Scientist: The target is N-alpha-acetyltransferase 40 from Pleurocapsales: MTFKDNEILEIATDEKVWLISIKPCDKERDGQFIRELTRENFYDYFTRTIGWNEERHREEPKFPERYLMLFSESDCIGFLSLREQPNGLYLETLQLLQQYRGHGIGMALMRIVEEVARKKAKDRIQLRVFKDNPVQSLYHRIGFKVIEDRGWCILMEKVLKVA

The starting design is a 90-residue minibinder: EDEEKLEEILERLEEEIEEESSENEEAYEEIEEEIEEIGEKYEDALEEQSYEEVLDEMMFEVMKVAYKHFSEGQVMRLFEALESLIDEED

Here is the predicted structure of the unmutated complex.
């Protein structure tokens, strides 16, 4: 991950301006937050489809260097994880605490992911999403398109324009 | 032939599972036994289903077996590797 430490995002909404700090993951500091939020958000999706292993989940994240943690002041509010591909970036996850959803923060983070992709000379971003996860509408709005449908999940892709 | 294609996919899948379970040989042995049973089931299914249908169902069943031994993150990485193997056949 090549994103700068302690970068601050300003996200203006109708209600307020959000100030979000972005920090590299520290597995000791952040691991429990990642595991708990992932379980809260995705346990039901996994158990309804291909299963969930609680014992092995306790060992996540396996690749903490792929994670960027998101803070409002001193409070962790979410995280994202990126993996490089030859021609693209793969967004492994983007998660926010429930009270931080629906305020435009997710869209602002996706703009940052696009900047990271361009800085790394990648021409696309890909992600997978559970088919019945309403977050699909966000990805459609910002230009992602479905490129594969496996029934329980879909693969989405946004091709980035070269300016 | 479709049966030969499926056997080749299963063999490469076992290699990917071995890599994911390199720190846990006991898990690999258990998954390998279940993958063999899955392979036999879906080779028989080719008599009544298309190759694409068999692959889709087999992939799902393999992932459900993998969850017995891997975290959700490991299973998703394995799924992505399997898709790459299938795309190479096209």
């Amino acid at each position: 991950m090549t994103f700068k430490d302690n970068e601050i995002l300003e996200i203006a909404t109708d209600e307020k301006v959000w100030l979000i700090s972005i920090k590299p993951c520290d597995k000791e500091r952040d691991g429990q937050f990642i595991r708990e939020l992932t379980r809260e958000n995705f346990y039901d999706y996994f158990t309804r489809t291909i299963g969930w292993n609680e014992e092995r989940h306790r060992e996540e994240p396996k690749f903490p260097e792929r994670y960027l943690m998101l803070f409002s002041e001193s409070d962790c509010i979410g995280f994202l994880s990126l993996r490089e591909q030859p021609n693209g970036l793969y967004l492994e996850t983007l998660q926010l605490l429930q009270q931080y959803r629906g305020h435009g923060i997710g869209m602002a983070l996706m703009r940052i992911v696009e900047e990271v992709a361009r800085k790394k000379a990648k021409d696309r971003i890909q992600l997978r999403v559970f088919k019945d996860n309403p977050v699909q509408s966000l990805y459609h709005r910002i230009g992602f398109k479905v490129i594969e449908d496996r029934g329980w999940c879909i693969l989405m892709e946004k091709v980035l324009k070269v300016a | 032939e479709d049966e030969e294609k499926l056997e080749e996919i299963l063999e490469r899948l076992e290699e990917e599972i071995e890599e994911e379970s390199s720190e846990n040989e006991e898990a690999y042995e258990e998954i390998e036994e279940e993958i063999e049973e899955i392979g036999e089931k879906y080779e028989d299914a080719l008599e009544e289903q298309s190759y694409e249908e068999v692959l889709d169902e087999m992939m799902f069943e393999v992932m459900k077996v993998a969850y017995k031994h891997f975290s959700e993150g490991q299973v998703m990485r394995l799924f992505e590797a399997l898709e790459s193997l299938i795309d190479e056949e096209d």

How does it sit?

Colleague: Every structure and outcome here is computed, not measured. The binder engages through helices 3 and 4. Its F60, M63, M76 and F79 cover a hydrophobic target patch including F46, I50 and W152, while its D56, E80 and E83 pair with target arginines.

Scientist: Is binding diminished in the D56K+E72Q+R77I variant?

Colleague: Yes, greatly, by prediction, and no reliable pose emerges. Binder D56 had paired with target R150, which lysine would probably repel. In helix 4, E72 had hydrogen-bonded to target H57, and R77 had rested on target F63. No single swap can be blamed.

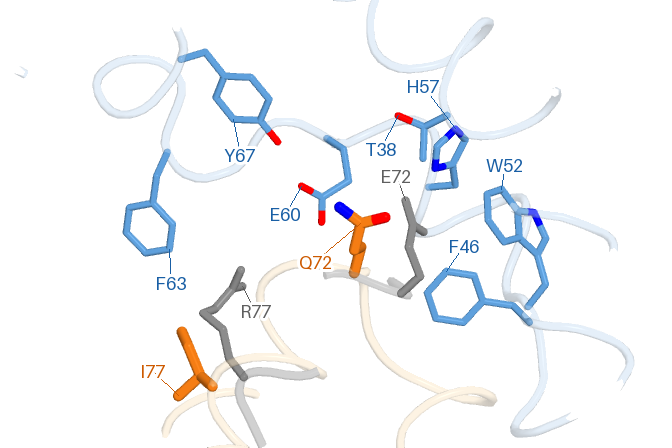
E72Q+R77I laid onto the earlier pose near target H57 and F63, with old side chains gray, new ones orange and target residues blue. Each close-up shows one of several predicted models, with close polar atoms joined by dashes; some don't hold up in repeat predictions, and the text doesn't count them.

Scientist: How does R77H alone alter recognition of the target?

Colleague: Predicted recognition worsens sharply. The shorter histidine may miss target F63 in this arrangement, but without a dependable pose that is a guess.

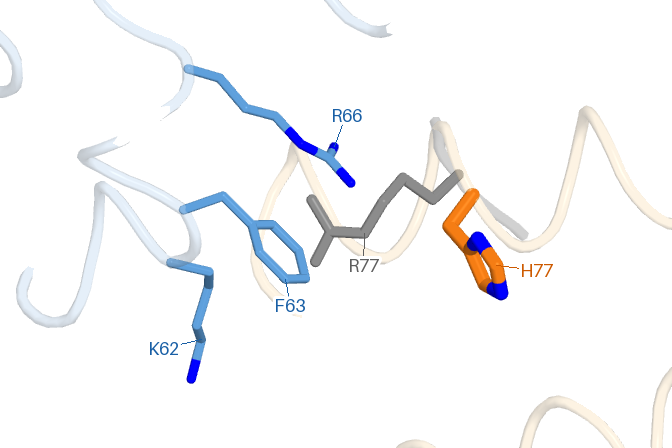
R77H laid onto the earlier pose, near target K62, F63 and R66.

Scientist: True or false: E72W would favor binding.

Colleague: False; it is expected to disfavor binding strongly. The glutamate fits against target F46, W52 and H57, where tryptophan may be too bulky. The model finds no convincing placement.

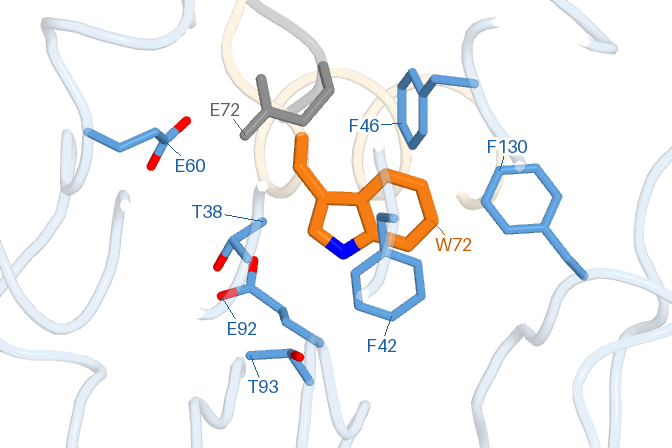
E72W, with target T38, F42 and F46.

Scientist: Is binding lost with E23G+E80S?

Colleague: Yes, predicted binding declines, and the pose is uncertain. Binder E23, in a loop, had no steady contact. E80, in helix 4, had a salt bridge to target R83 and a hydrogen bond to Y90. Either swap could be responsible.

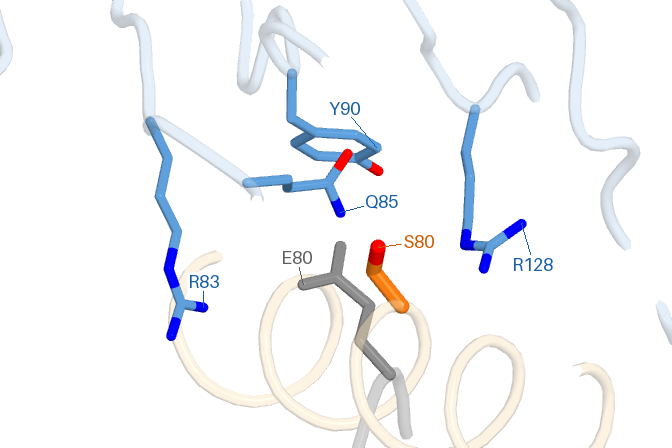
E80S, with target R83, Q85 and Y90.

Scientist: Does E72P diminish binding?

Colleague: Yes, severely in the model, again with no trustworthy pose. Proline cannot keep glutamate's hydrogen bond to target H57, which may matter in this arrangement.

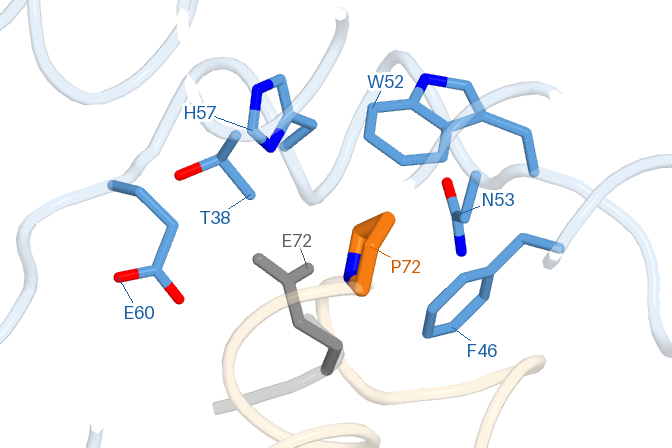
E72P, with target F46, W52 and H57.

Scientist: What does G73L+E80S do to recognition?

Colleague: Predicted recognition improves, making this the incumbent. In helix 4, G73 only grazed target E60, whereas leucine packs against target T38 and F79. S80 gives up the salt bridge but sits against target Y90 and E92. The pose shifts, and binder E16 and E20 pair with target R83 and R66. Leucine's added hydrophobic contact plausibly helps, though it is never tried alone.

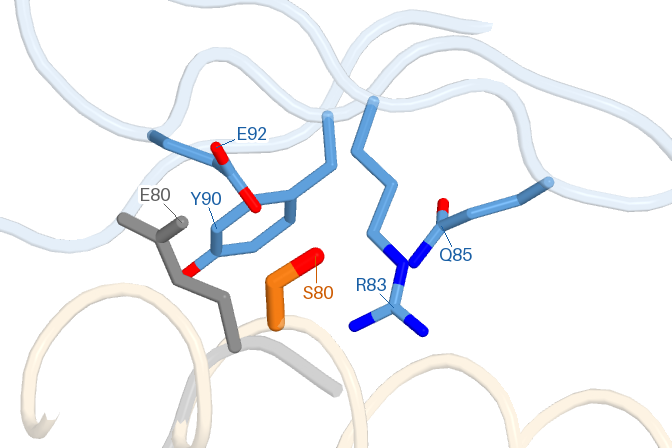
E80S near target R83, Y90 and E92, with the old binder laid onto the new pose.

Scientist: True or false: relative to the incumbent, E83I would favor binding.

Colleague: False; computed binding weakens. This helix 4 glutamate bridged target R128 and R150. Isoleucine only leans on R150, and as the pose shifts, binder D56 loses its bridge there too. Those arginines appear to want negative charge.

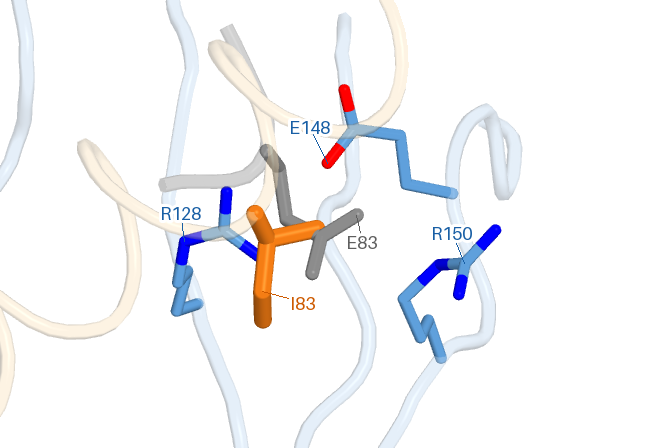
E83I near target R128 and R150, with the old binder laid onto the new pose.

Scientist: Is binding lost with D87Q?

Colleague: No, it's predicted to be about the same, so the incumbent stays. Late in helix 4, a salt bridge with target R124 gives way to a hydrogen bond with Q126, apparently an even trade.

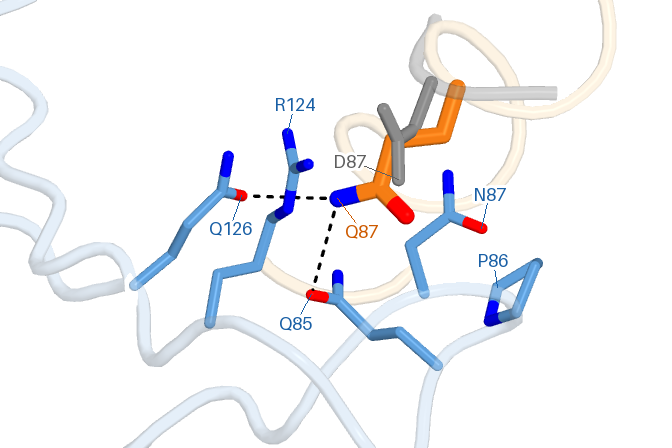
D87Q, with target R124 and Q126.

Scientist: Is binding diminished by E72P on the present incumbent?

Colleague: No; predicted binding is enhanced, and the swap is kept. Proline loses the hydrogen bond to target H57 but still nestles against F46, W52 and H57. Its rigid ring often suits the start of a helix, as here. The same swap fared badly before G73L+E80S, so its value seems to depend on the surrounding design.

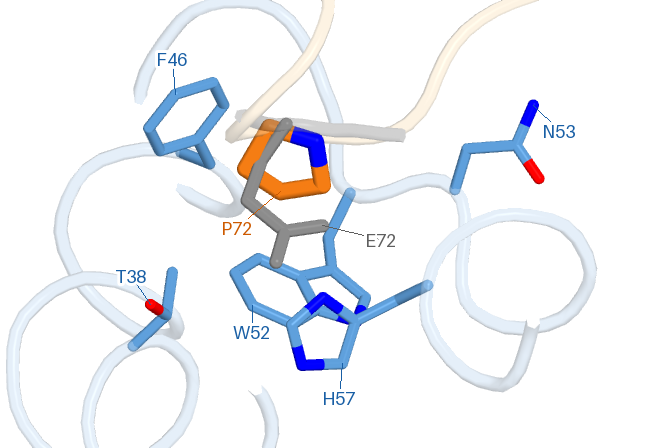
E72P, with target F46, W52 and H57.

Scientist: How does E19F+F70W+S71T alter recognition?

Colleague: It worsens greatly in the prediction. In helix 1, E19 lay against target F63, while phenylalanine merely brushes R66. In the loop before helix 4, W70 makes as little contact as F70 did, and T71 adds a hydrogen bond to target E60. The pose shifts, and the swaps' effects can't be separated.

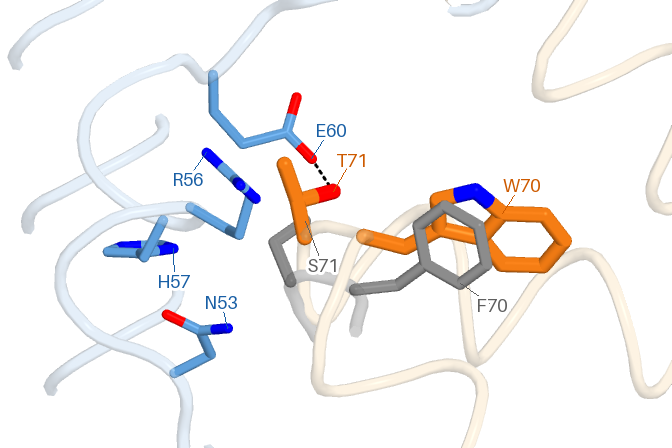
F70W+S71T, with target N53, R56 and E60.

Scientist: True or false: E83K would favor binding.

Colleague: False; modelled binding falls steeply. The salt bridge to target R128 and the packing on Y90 and L155 vanish, leaving lysine just skimming target F42 in a shifted pose. Repulsion from the arginines would explain why it costs more than isoleucine did.

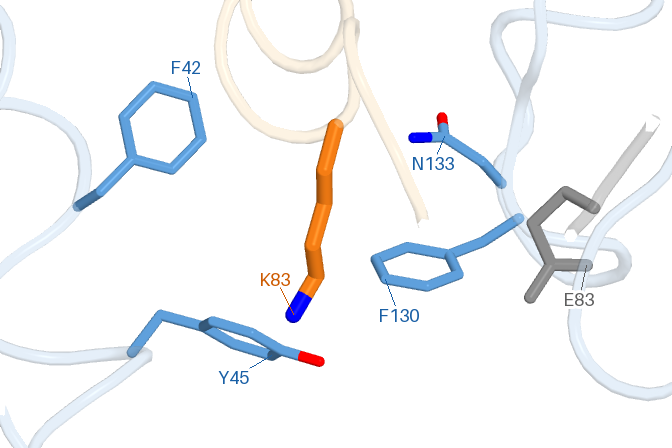
E83K near target F42 and F130, with the old binder laid onto the new pose.

Scientist: Is binding lost with L73F?

Colleague: Yes, a large decline is predicted. Leucine rested on target T38. Phenylalanine also reaches F42 and F46, but the binder adopts a different pose, suggesting the ring doesn't fit where leucine did.

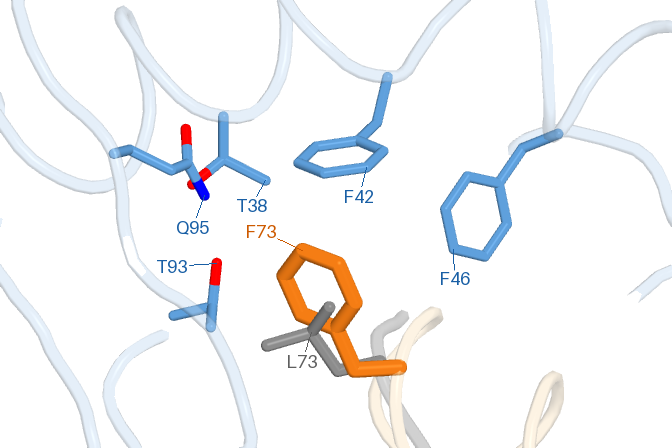
L73F near target T38, F42 and F46, with the old binder laid onto the new pose.

Scientist: Is binding diminished in the N24F variant?

Colleague: Yes, by prediction. This loop asparagine hardly met target R56. Phenylalanine lies against R56 and E59, while binder S22 and R77 lose hold of target K62. A hydrophobic ring may be a poor match for this charged surface.

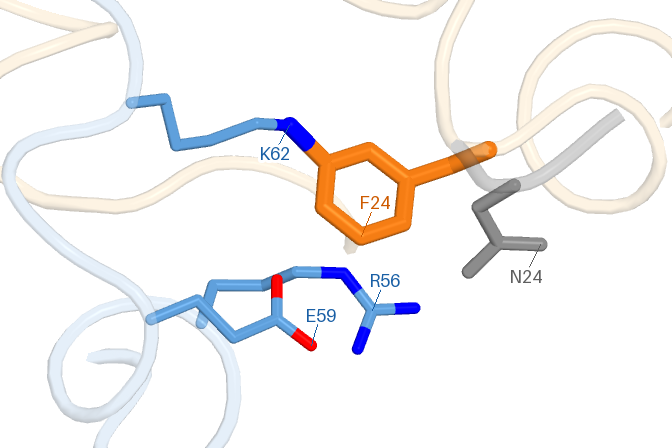
N24F, with target R56, E59 and K62.

Scientist: How does the binder's Y67A change recognition?

Colleague: Computed recognition improves, giving a new incumbent. The helix 3 tyrosine touched target I50 and W152; alanine keeps only I50. The pose shifts, and binder F60 regains target T49 and I50, so removing bulk may let the helix seat better.

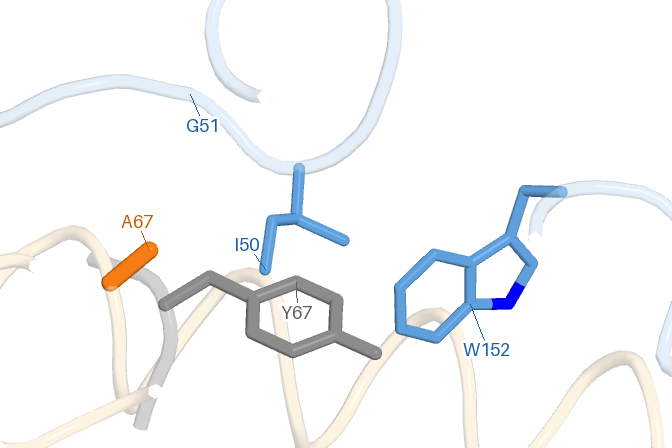
Y67A, with target I50, G51 and W152.

Scientist: True or false: M59D+R77H+A81I would favor binding.

Colleague: True, as predicted, and all three carry forward. In helix 3, M59 scarcely reached target R150; aspartate packs there, pairs with R128 and hydrogen-bonds to W152. In helix 4, H77 hydrogen-bonds to target R66 and E92, where arginine had put like charges together beside R66. I81 meets target R83, whereas alanine had no steady partner. R77H alone hurt the starting design, so either the setting has changed its effect or its companions outweigh it.

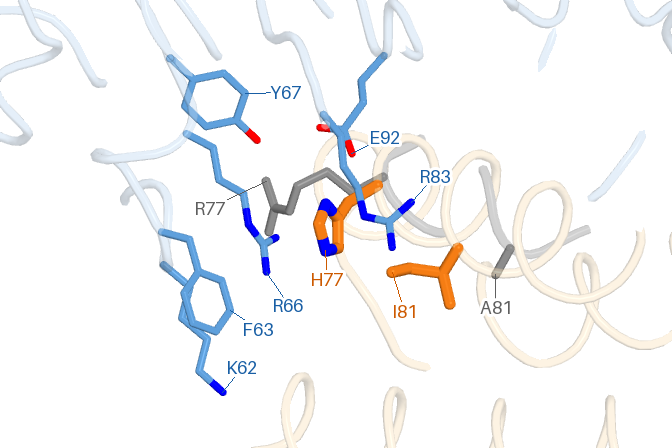
R77H+A81I, with target R66, R83 and E92.

Scientist: Is binding lost with E52Y+H77E+F79Y?

Colleague: Yes, expected binding drops sharply. In helix 3, Y52 removes a like charge near target E148 but finds no steady partner. In helix 4, E77 pairs with target R66 yet crowds the negative E92. Y79 loses phenylalanine's contacts with target I50 and F130, perhaps because its hydroxyl suits that greasy spot poorly. The blame can't be divided.

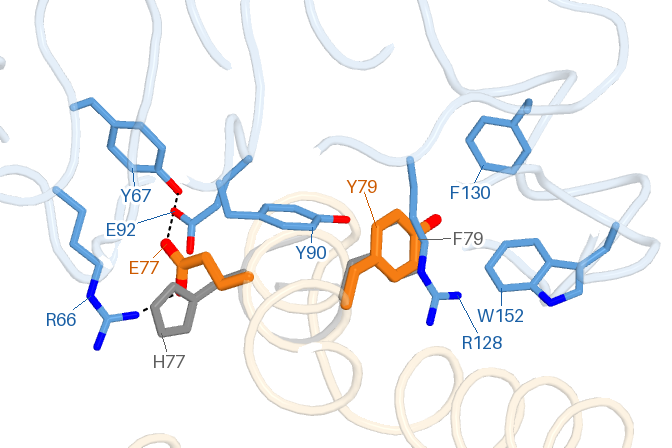
H77E+F79Y, with target R66, E92, F130 and W152.

Scientist: Does D87E diminish binding?

Colleague: No, predicted binding is essentially undiminished, and the incumbent stays. Either acid forms the salt bridge with target R124.

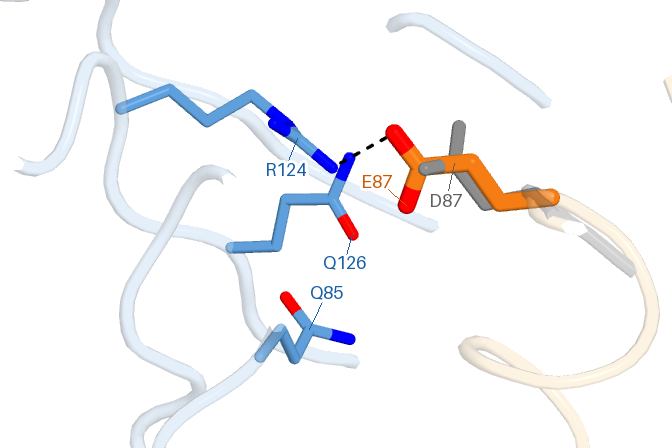
D87E, with target Q85, R124 and Q126.

Scientist: Which design is best overall?

Colleague: The one carrying M59D+Y67A+E72P+G73L+R77H+E80S+A81I, predicted to bind far better than the start, with a confidently modelled interface: EDEEKLEEILERLEEEIEEESSENEEAYEEIEEEIEEIGEKYEDALEEQSYEEVLDEMDFEVMKVAAKHFSPLQVMHLFSILESLIDEED

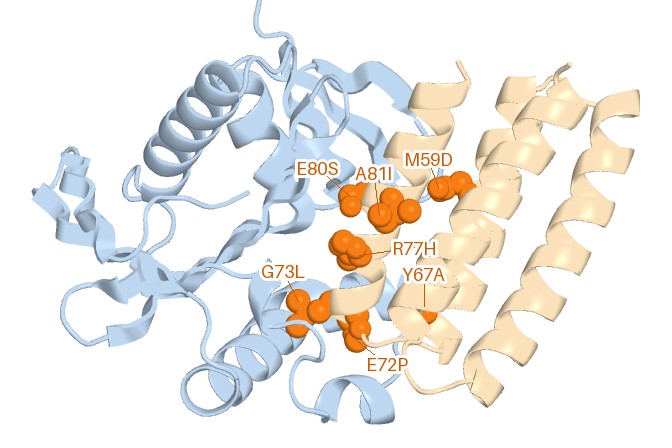
The whole final complex, with the target pale blue, the binder pale orange and side chains that differ from the start as orange spheres.

Scientist: What does this target want from a binder?

Colleague: The predictions favor a hydrophobic center: binder F60, M63, M76 and F79 over target F42, F46, I50 and W152. Shape matters around it, with small alanine at binder position 67, leucine at 73 and, once L73 and S80 are present, proline at 72.

They also favor acids facing target R128 and R150, most clearly binder E83, joined by D56 and D59. Binder H77 and S80 supply hydrogen bonds around target E92, and I81 packs on target R83, though these were gained only in combinations. Binder position 87 accepts aspartate, glutamate or glutamine.

They disfavor a hydrophobic or positive side chain at binder position 83, and large aromatic rings at 24, 67, 72 and 73, even where a ring adds contacts.